# A nanobody against the helical face of a NifU domain

A lone tryptophan sits on a helix of our target, the NIF system FeS cluster assembly NifU C-terminal domain-containing protein from Chloroflexota. Around it lies a mostly helical surface, where we place a nanobody. Every structure and binding outcome here is computed, and none is measured in the laboratory.

Here is the target: MTEQDFTFEEQVNGLIEQISAYIEHYHGGSVELDRIEGRTVFVRLGGACEDCPLSPATLQGWVAGTLRQFFPDIVVEETTSC

And here is the starting nanobody: QVQLQESGGGLVQAGGSLRLSCAASGSTFVILSMGWYRQAPGKEREQVAGIDFFYETHYADSVKGRFTISRDNDTVYLQMNSLKPEDTAVYYCAADVLTLKYGSTIYKYWGQGTQVTVSS

Folding the sequences together gives this model.
């Protein structure tokens, strides 16, 4: 087996799925992977409740910080709806 | 690979206090939540307290007001006050850990357990 059995995109997508499941369980929000361009990961944030204390900026910061624990050079950007 | 190491158990008189500690170590990981569980002989393991990534806490009704969970990064503590003989159990640290193993999964890791014995 080689260390290259999982691509960068596969690993990032898996992390985002797990992060989203965790956030949904505890805070009712969601995170979806939109796309990856090089070392920049674009995400869509959603599912926030009307009275949810977790702001989009706080959620993005937490997502970015979590991903950077595994990939220190990654950049996380939020995409707007098309 | 993540390892949880507990400390602070022992024998204490009823009404006394103990402080348990649990430190996580290993390769690259993110700890999403940590908690303490206990299992007395002949009983099912039960969650005593938990603390999540945002430092929100929760407690079993049987320990509210007596036990306090806290977290400092990858180390979790359980301060146990006003101990009763029915608190006698093996106490386990547990953590829900995000890793890159097997395509980026969350696993629950357990410590080896530490005995807490409360004498009357």
């Amino acid at each position: 087996m080689t260390e290259q059995d999982f691509t960068f995109e596969e690993q990032v997508n898996g992390l985002i799925e797990q992060i989203s499941a965790y956030i949904e369980h505890y805070h009712g929000g969601s995170v979806e992977l939109d796309r990856i361009e090089g070392r920049t990961v674009f995400v869509r944030l959603g599912g926030a409740c009307e009275d949810c204390p977790l702001s989009p900026a706080t959620l993005q910061g937490w997502v970015a910080g979590t991903l950077r624990q595994f990939f220190p050079d990654i950049v996380v950007e939020e995409t707007t709806s098309c | 690979q993540v390892q949880l190491q507990e400390s602070g158990g022992g024998l204490v008189q009823a009404g006394g206090s103990l402080r348990l500690s649990c430190a996580a170590s290993g390769s690259t990981f993110v700890i999403l939540s940590m908690g303490w569980y206990r299992q007395a002989p002949g009983k099912e393991r039960e969650q005593v307290a938990g603390i999540d990534f945002f430092y929100e806490t929760h407690y079993a009704d049987s320990v509210k007001g007596r036990f306090t969970i806290s977290r400092d990064n990858d180390t979790v503590y359980l301060q146990m006050n006003s101990l009763k003989p029915e608190d006698t159990a093996v106490y386990y640290c547990a953590a829900d850990v995000l890793t890159l193993k097997y395509g980026s999964t969350i696993y629950k890791y357990w410590g080896q357990g530490t005995q807490v014995t409360v004498s009357s």

Numbering runs sequentially along each chain, without an antibody scheme. At the start, the binder's CDR1 and CDR2 loops meet target Tyr22 and Trp62, while CDR3 lies against target Leu15, Gln18 and Phe70. A script chooses the substitutions, always applying them to the running best.

## 1. p.Leu32Ile

We begin in CDR1, where Leu32 rests against target Tyr22 and Trp62, with a backbone hydrogen bond to the tyrosine. For the p.Leu32Ile variant, the predicted strength of binding persists, and we keep the starting design. Isoleucine loses the bond but touches both rings, which may be enough.

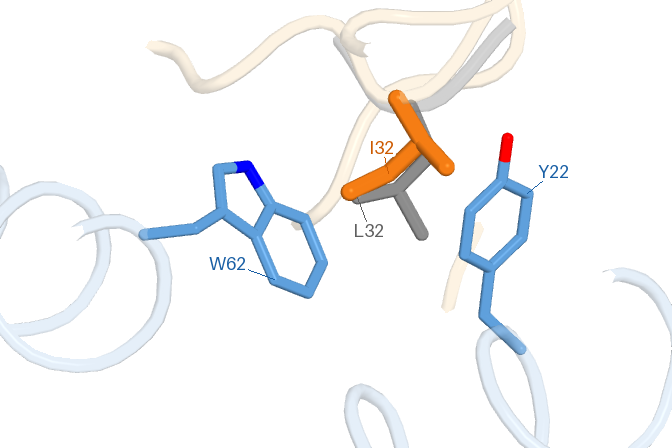
Here is p.Leu32Ile, with the old side chain gray, the new one orange, and target Tyr22 and Trp62 blue. These views use one predicted model apiece and draw its polar contacts as dashes; the text goes by what most predictions agree on, which may be fewer bonds.

## 2. p.Phe53Ile + p.Leu98Tyr + p.Gly103Ser

Phe53 in CDR2 meets target Tyr22 and Trp62. In CDR3, Leu98 lies against target Leu15, Gln18 and Phe70, and Gly103 grazes target Phe6. The thing to know about this trio is that it weakens the predicted interaction, so we discard it. No reliable pose emerges to tell us why.

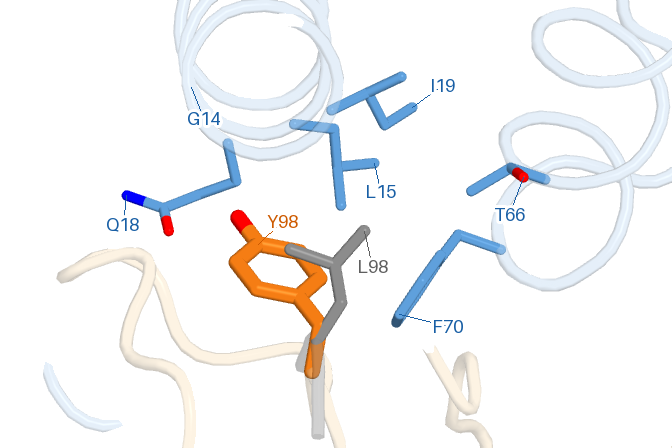
We see p.Leu98Tyr with target Leu15, Gln18, Ile19 and Phe70.

## 3. p.Leu32Met + p.Asp52Val + p.Ile106Ala

Binder Leu32 contacts target Tyr22 and Trp62, CDR2's Asp52 brushes target Tyr22 and Tyr26, and CDR3's Ile106 leans on target Gln18. This combination is predicted to be neutral for binding, and the running best stands. The pose shifts: Met32 lacks the tryptophan contact, while Ala106 gains a backbone hydrogen bond to target Gln18. Gains and losses may cancel.

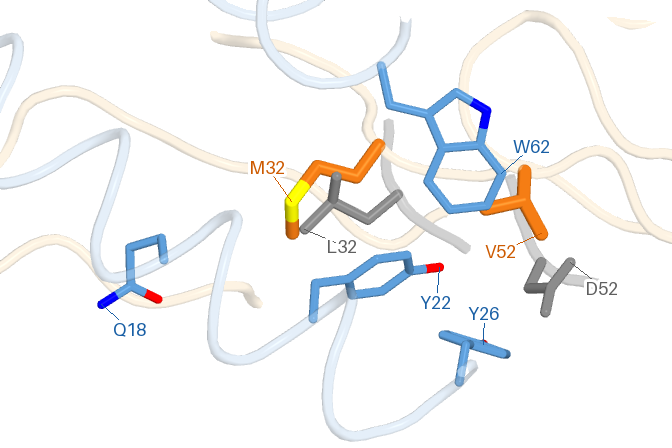
These are p.Leu32Met + p.Asp52Val with target Tyr22, Tyr26 and Trp62.

## 4. p.Tyr102Pro + p.Ile106Phe

In CDR3, Tyr102 skims target Phe6, and Ile106 rests on target Gln18. For this variant, the predicted strength of binding grows, and it becomes the running best.

Binder Phe106 now spreads across target Ala21, Tyr22, His25 and Tyr26, an aromatic patch that plausibly suits a flat ring. Binder Pro102 settles against target Phe6 and Glu10, and binder Asp96 and Thr99 gain hydrogen bonds to target Tyr26 and Gln18, respectively. This trial cannot divide the credit between the substitutions.

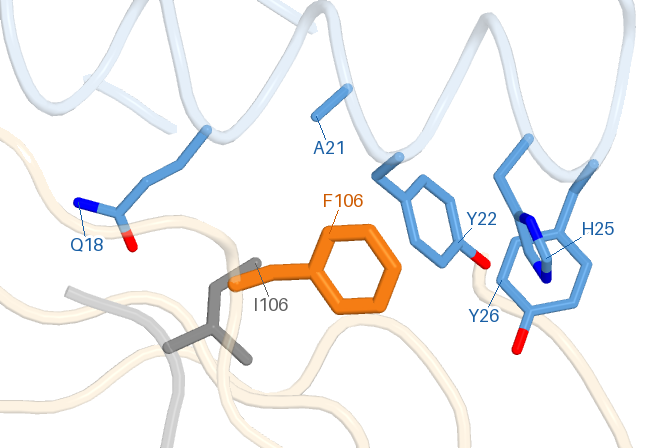
Here p.Ile106Phe appears with target Ala21, Tyr22, His25 and Tyr26.

## 5. p.Phe54Met

Phe54 in CDR2 presses on target Leu54 and Thr58. The thing to know about p.Phe54Met is that it strengthens the modelled interaction, so we carry it forward. The methionine only grazes target Thr58, so contacts do not explain the gain. Perhaps a flexible chain is easier to accommodate here than a rigid ring.

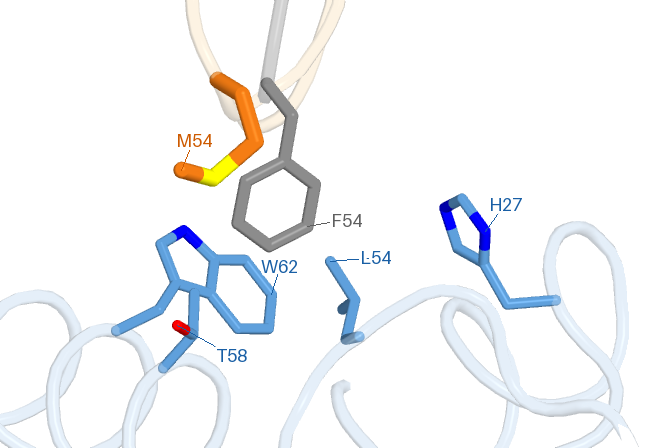
This is p.Phe54Met with target His27, Leu54, Thr58 and Trp62.

## 6. p.Phe106Leu

Binder Phe106 covers target Ala21, Tyr22, His25 and Tyr26. Relative to the running best, p.Phe106Leu is predicted to be detrimental to binding, and phenylalanine stays. Of those target partners, leucine keeps only Tyr22. Being hydrophobic seems insufficient here, where the ring's breadth probably matters.

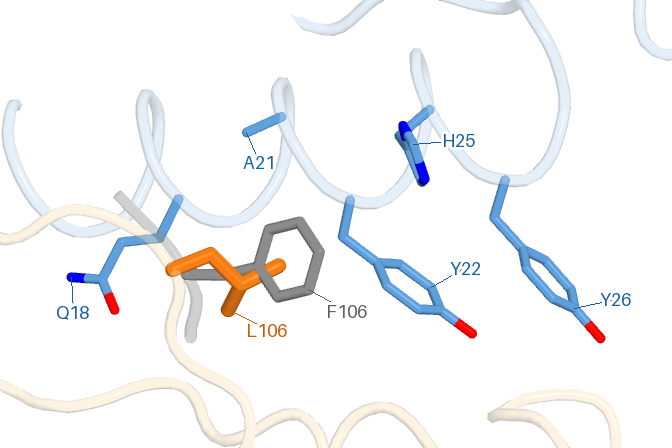
We see p.Phe106Leu with target Ala21, Tyr22, His25 and Tyr26.

## 7. p.Phe29Arg

Phe29 in CDR1 hardly reaches target Phe70. For the p.Phe29Arg variant, the predicted strength of binding shrinks sharply, and we drop it. Arginine finds no steady partner, binder Thr28 leaves target Phe70, and binder Phe53 leaves target Tyr22 and His27. The phenylalanine may therefore support the binding loops from within.

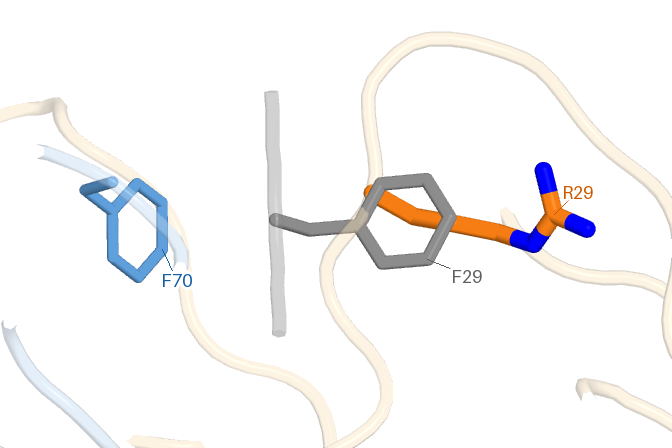
Here is p.Phe29Arg with target Phe70.

## 8. p.Thr28Asn + p.Lys101Arg + p.Gly103Ser

Thr28 in CDR1 lies on target Phe70, while CDR3's Lys101 and Gly103 brush target Gln18 and Glu17, respectively. This set strengthens the predicted interaction and gives us a new running best.

Binder Arg101 lies against target Phe6 and makes a backbone hydrogen bond to target Gln18, which binder Ser103 also contacts. Binder Asn28 eases off target Phe70. A closer fit of CDR3 may explain the gain, though no substitution is tested alone.

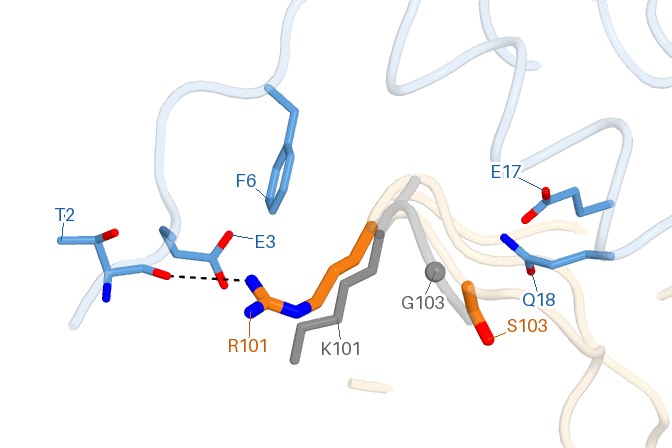
These are p.Lys101Arg + p.Gly103Ser with target Phe6, Glu17 and Gln18.

## 9. p.Leu100Pro + p.Ser104Ala

In CDR3, Leu100 meets target Gln11, Phe70 and Phe71, and Ser104 skims target Glu17 and Ala21. The pair is expected to be neutral for binding, so we leave it behind. Proline trades target Phe71 for Leu15, apparently an even hydrophobic exchange, and alanine stays peripheral.

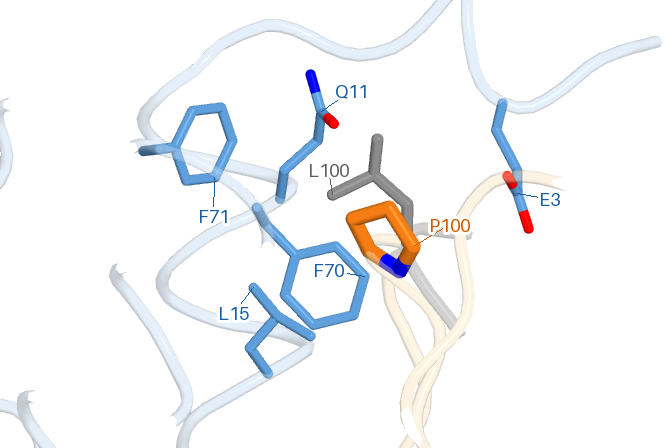
This is p.Leu100Pro with target Gln11, Leu15, Phe70 and Phe71.

## 10. p.Leu32Ile + p.Phe106Leu

Binder Leu32 touches target Tyr22 and Trp62, and binder Phe106 spans the patch from target Ala21 to Tyr26. For this variant, computed binding strength shrinks greatly, and we keep neither substitution. Ile32 holds its partners, but Leu106 reaches only target Gln18 and Tyr22. Trials 1 and 6 point toward the missing ring, although the pair costs more than either did alone in earlier designs.

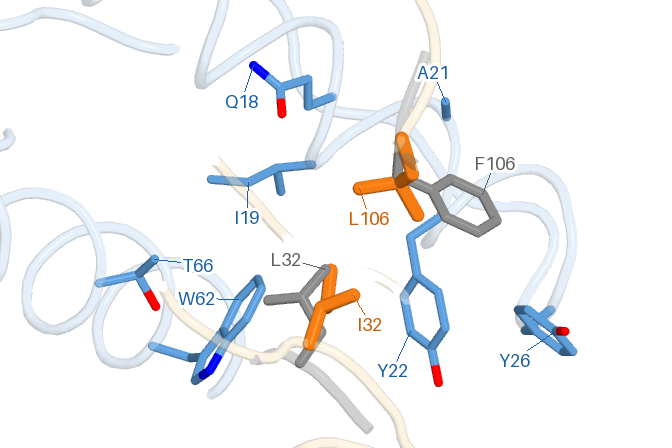
We see p.Leu32Ile + p.Phe106Leu with target Gln18, Tyr22, Tyr26 and Trp62.

## 11. p.Ser33Asp + p.Asp96Ile + p.Leu100Pro

CDR1's Ser33 hydrogen-bonds to target Tyr22, and CDR3's Asp96 to target Tyr26. Binder Leu100 contacts target Gln11, Phe70 and Phe71. Together, these substitutions leave the predicted interaction about where it was, and the running best stands. Asp33 preserves its bond, Ile96 loses touch with target Tyr26, and Pro100 repeats its trade. In this company, the bond from binder position 96 seems dispensable.

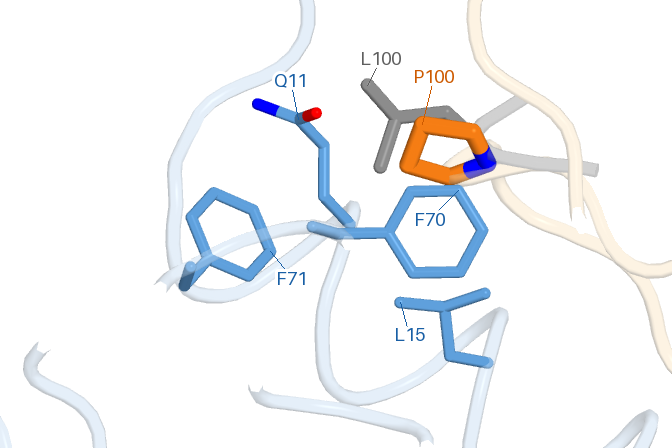
Here p.Leu100Pro appears with target Gln11, Leu15, Phe70 and Phe71.

## 12. p.Val30Tyr + p.Met54Gly + p.Ser103Gly

CDR1's Val30 sits against target Gln69 and Phe70, binder Met54 grazes target Leu54 and Thr58, and binder Ser103 meets target Gln18. This set is predicted to be highly detrimental to binding, and we discard it. Tyrosine adds target Thr66, but neither glycine holds a contact, and binder Arg101 leaves target Phe6. Looser loops or the tyrosine's bulk could be responsible.

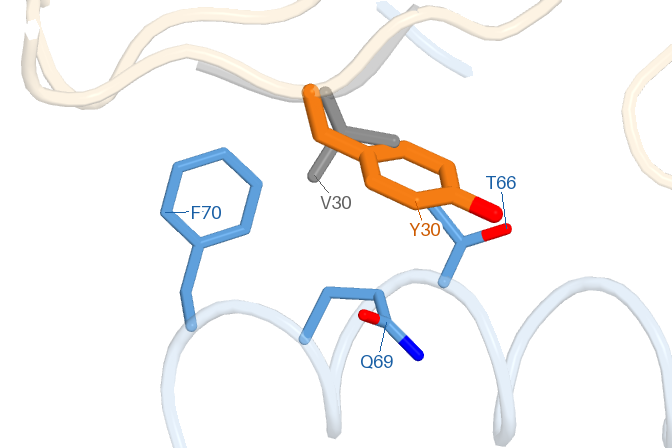
This is p.Val30Tyr with target Thr66, Gln69 and Phe70.

## 13. p.Leu98Arg + p.Ser103Tyr + p.Phe106Val

Within CDR3, Leu98 nestles against target Gln18, Ile19 and Phe70, Ser103 touches that same glutamine, and Phe106 covers the aromatic patch. For this variant, predicted binding strength falls steeply, and we set it aside. There is no trustworthy pose to inspect. A charge among hydrophobic residues and the loss of the ring are both plausible causes.

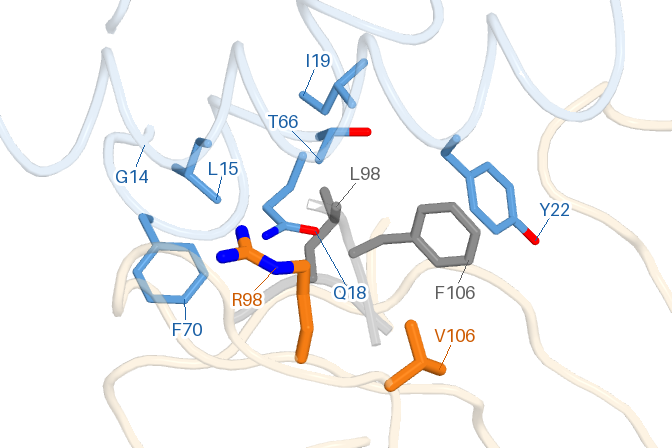
These are p.Leu98Arg + p.Phe106Val with target Gln18, Ile19, Tyr22 and Phe70.

## 14. p.Ser33Val + p.Phe53Trp + p.Asp96Trp

Binder Ser33 and Asp96 hydrogen-bond to target Tyr22 and Tyr26, respectively, while binder Phe53 sits among target Tyr22, His27, Leu54 and Trp62. The thing to know about this trio is that it greatly weakens the modelled interaction, so it goes no further. Both bonds disappear, and binder Trp53 keeps target Trp62 but otherwise moves to target Gly65 and Thr66. The larger rings may not fit the earlier arrangement.

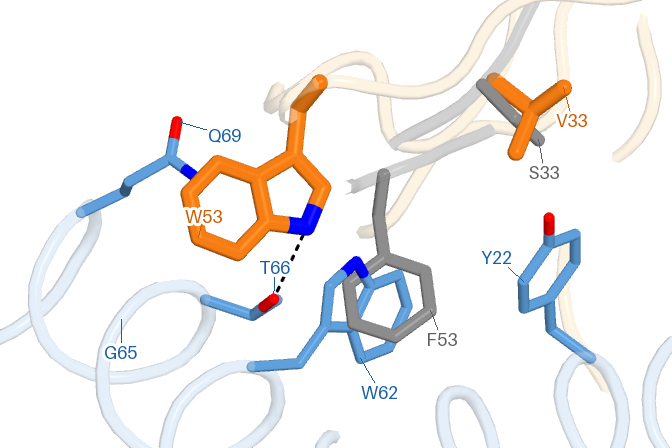
With the old binder laid onto the new pose, we see p.Ser33Val + p.Phe53Trp and target Tyr22, Trp62, Gly65 and Thr66.

## 15. p.Leu100Pro + p.Thr105Glu

In CDR3, Leu100 rests on target Gln11, Phe70 and Phe71, and Thr105 skims target Gln18 and Ala21. Relative to the running best, the pair is predicted to be neutral for binding, and we do not adopt it. Proline again picks up target Leu15. Glutamate only brushes target Gln18, so its charge probably stays in water.

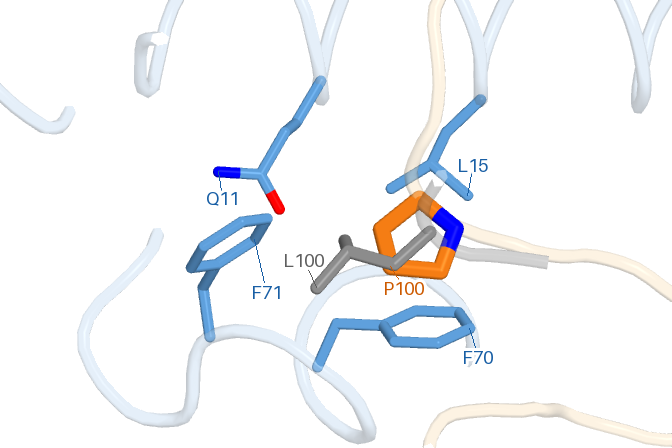
Here is p.Leu100Pro with target Gln11, Leu15, Phe70 and Phe71.

## 16. p.Asp96Leu + p.Ser104Ala

Binder Asp96 touches target Tyr22 and hydrogen-bonds to target Tyr26, while binder Ser104 grazes target Glu17 and Ala21. For this variant, the expected strength of binding shrinks, so the running best stays.

Leucine touches both tyrosines without that bond. Binder Ser33 also loses its bond to target Tyr22, and binder Phe106 leaves target His25. Since Ala104 and Ile96 were each tolerated in other combinations, this wider disturbance may matter more than losing the aspartate's bond.

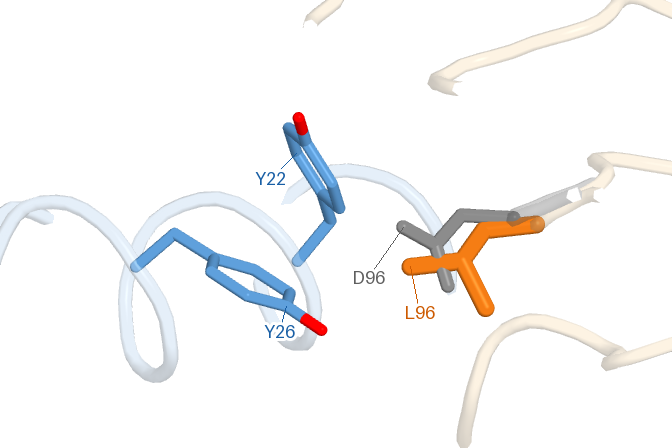
This is p.Asp96Leu with target Tyr22 and Tyr26.

## 17. p.Phe53Tyr + p.Thr99Ala + p.Pro102Gly

Binder Phe53 contacts target Tyr22, His27, Leu54 and Trp62. In CDR3, Thr99 makes a backbone hydrogen bond to target Gln18, and Pro102 leans on target Phe6. The combination is predicted to be severely detrimental to binding, and we drop it. Tyrosine misses target Leu54, glycine scarcely reaches target Phe6, and binder positions 99, 101 and 103 lose their holds on target Gln18. A floppier CDR3 is one possible cause.

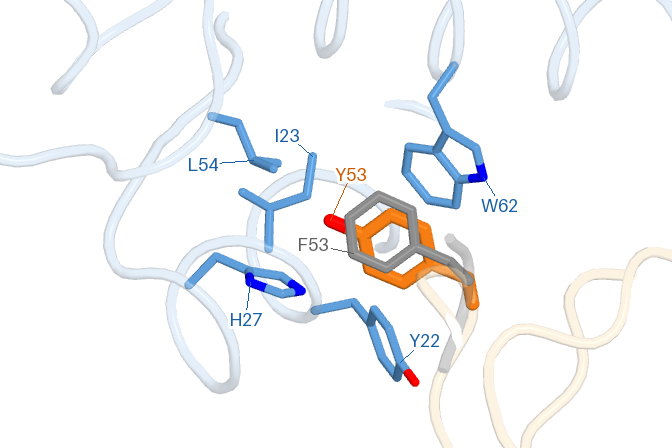
We see p.Phe53Tyr with target Tyr22, His27, Leu54 and Trp62.

## What this target wants

The overall best comes from trial 8 and carries p.Thr28Asn + p.Phe54Met + p.Lys101Arg + p.Tyr102Pro + p.Gly103Ser + p.Ile106Phe. Its predicted binding is far better than the starting design's, with moderate confidence in the interface.

Here is its sequence: QVQLQESGGGLVQAGGSLRLSCAASGSNFVILSMGWYRQAPGKEREQVAGIDFMYETHYADSVKGRFTISRDNDTVYLQMNSLKPEDTAVYYCAADVLTLRPSSTFYKYWGQGTQVTVSS

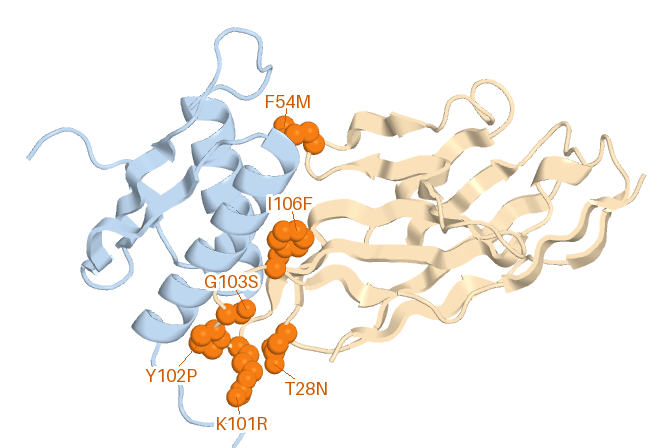
The whole final complex shows the target in pale blue, the binder in pale orange, and side chains that differ from the start as orange spheres.

The predictions favor a binder that surrounds target Tyr22. That means phenylalanine at binder positions 53 and 106, an aliphatic side chain at 32, and small hydrogen-bonding partners at 33 and, less strictly, 96. They also favor the binder's hydrophobic Val30, Leu98 and leucine or proline at 100 against target Phe70, with binder Thr99, Arg101, Pro102 and Ser103 lining target Gln18 and Phe6. At binder position 54, they prefer methionine to phenylalanine.

They argue against shrinking the binder's ring at 106 and, on the evidence of combined substitutions only, against tyrosine or arginine at 98 and new glycines in the contact loops. And they favor keeping binder Phe29 over arginine, even though it hardly touches the target.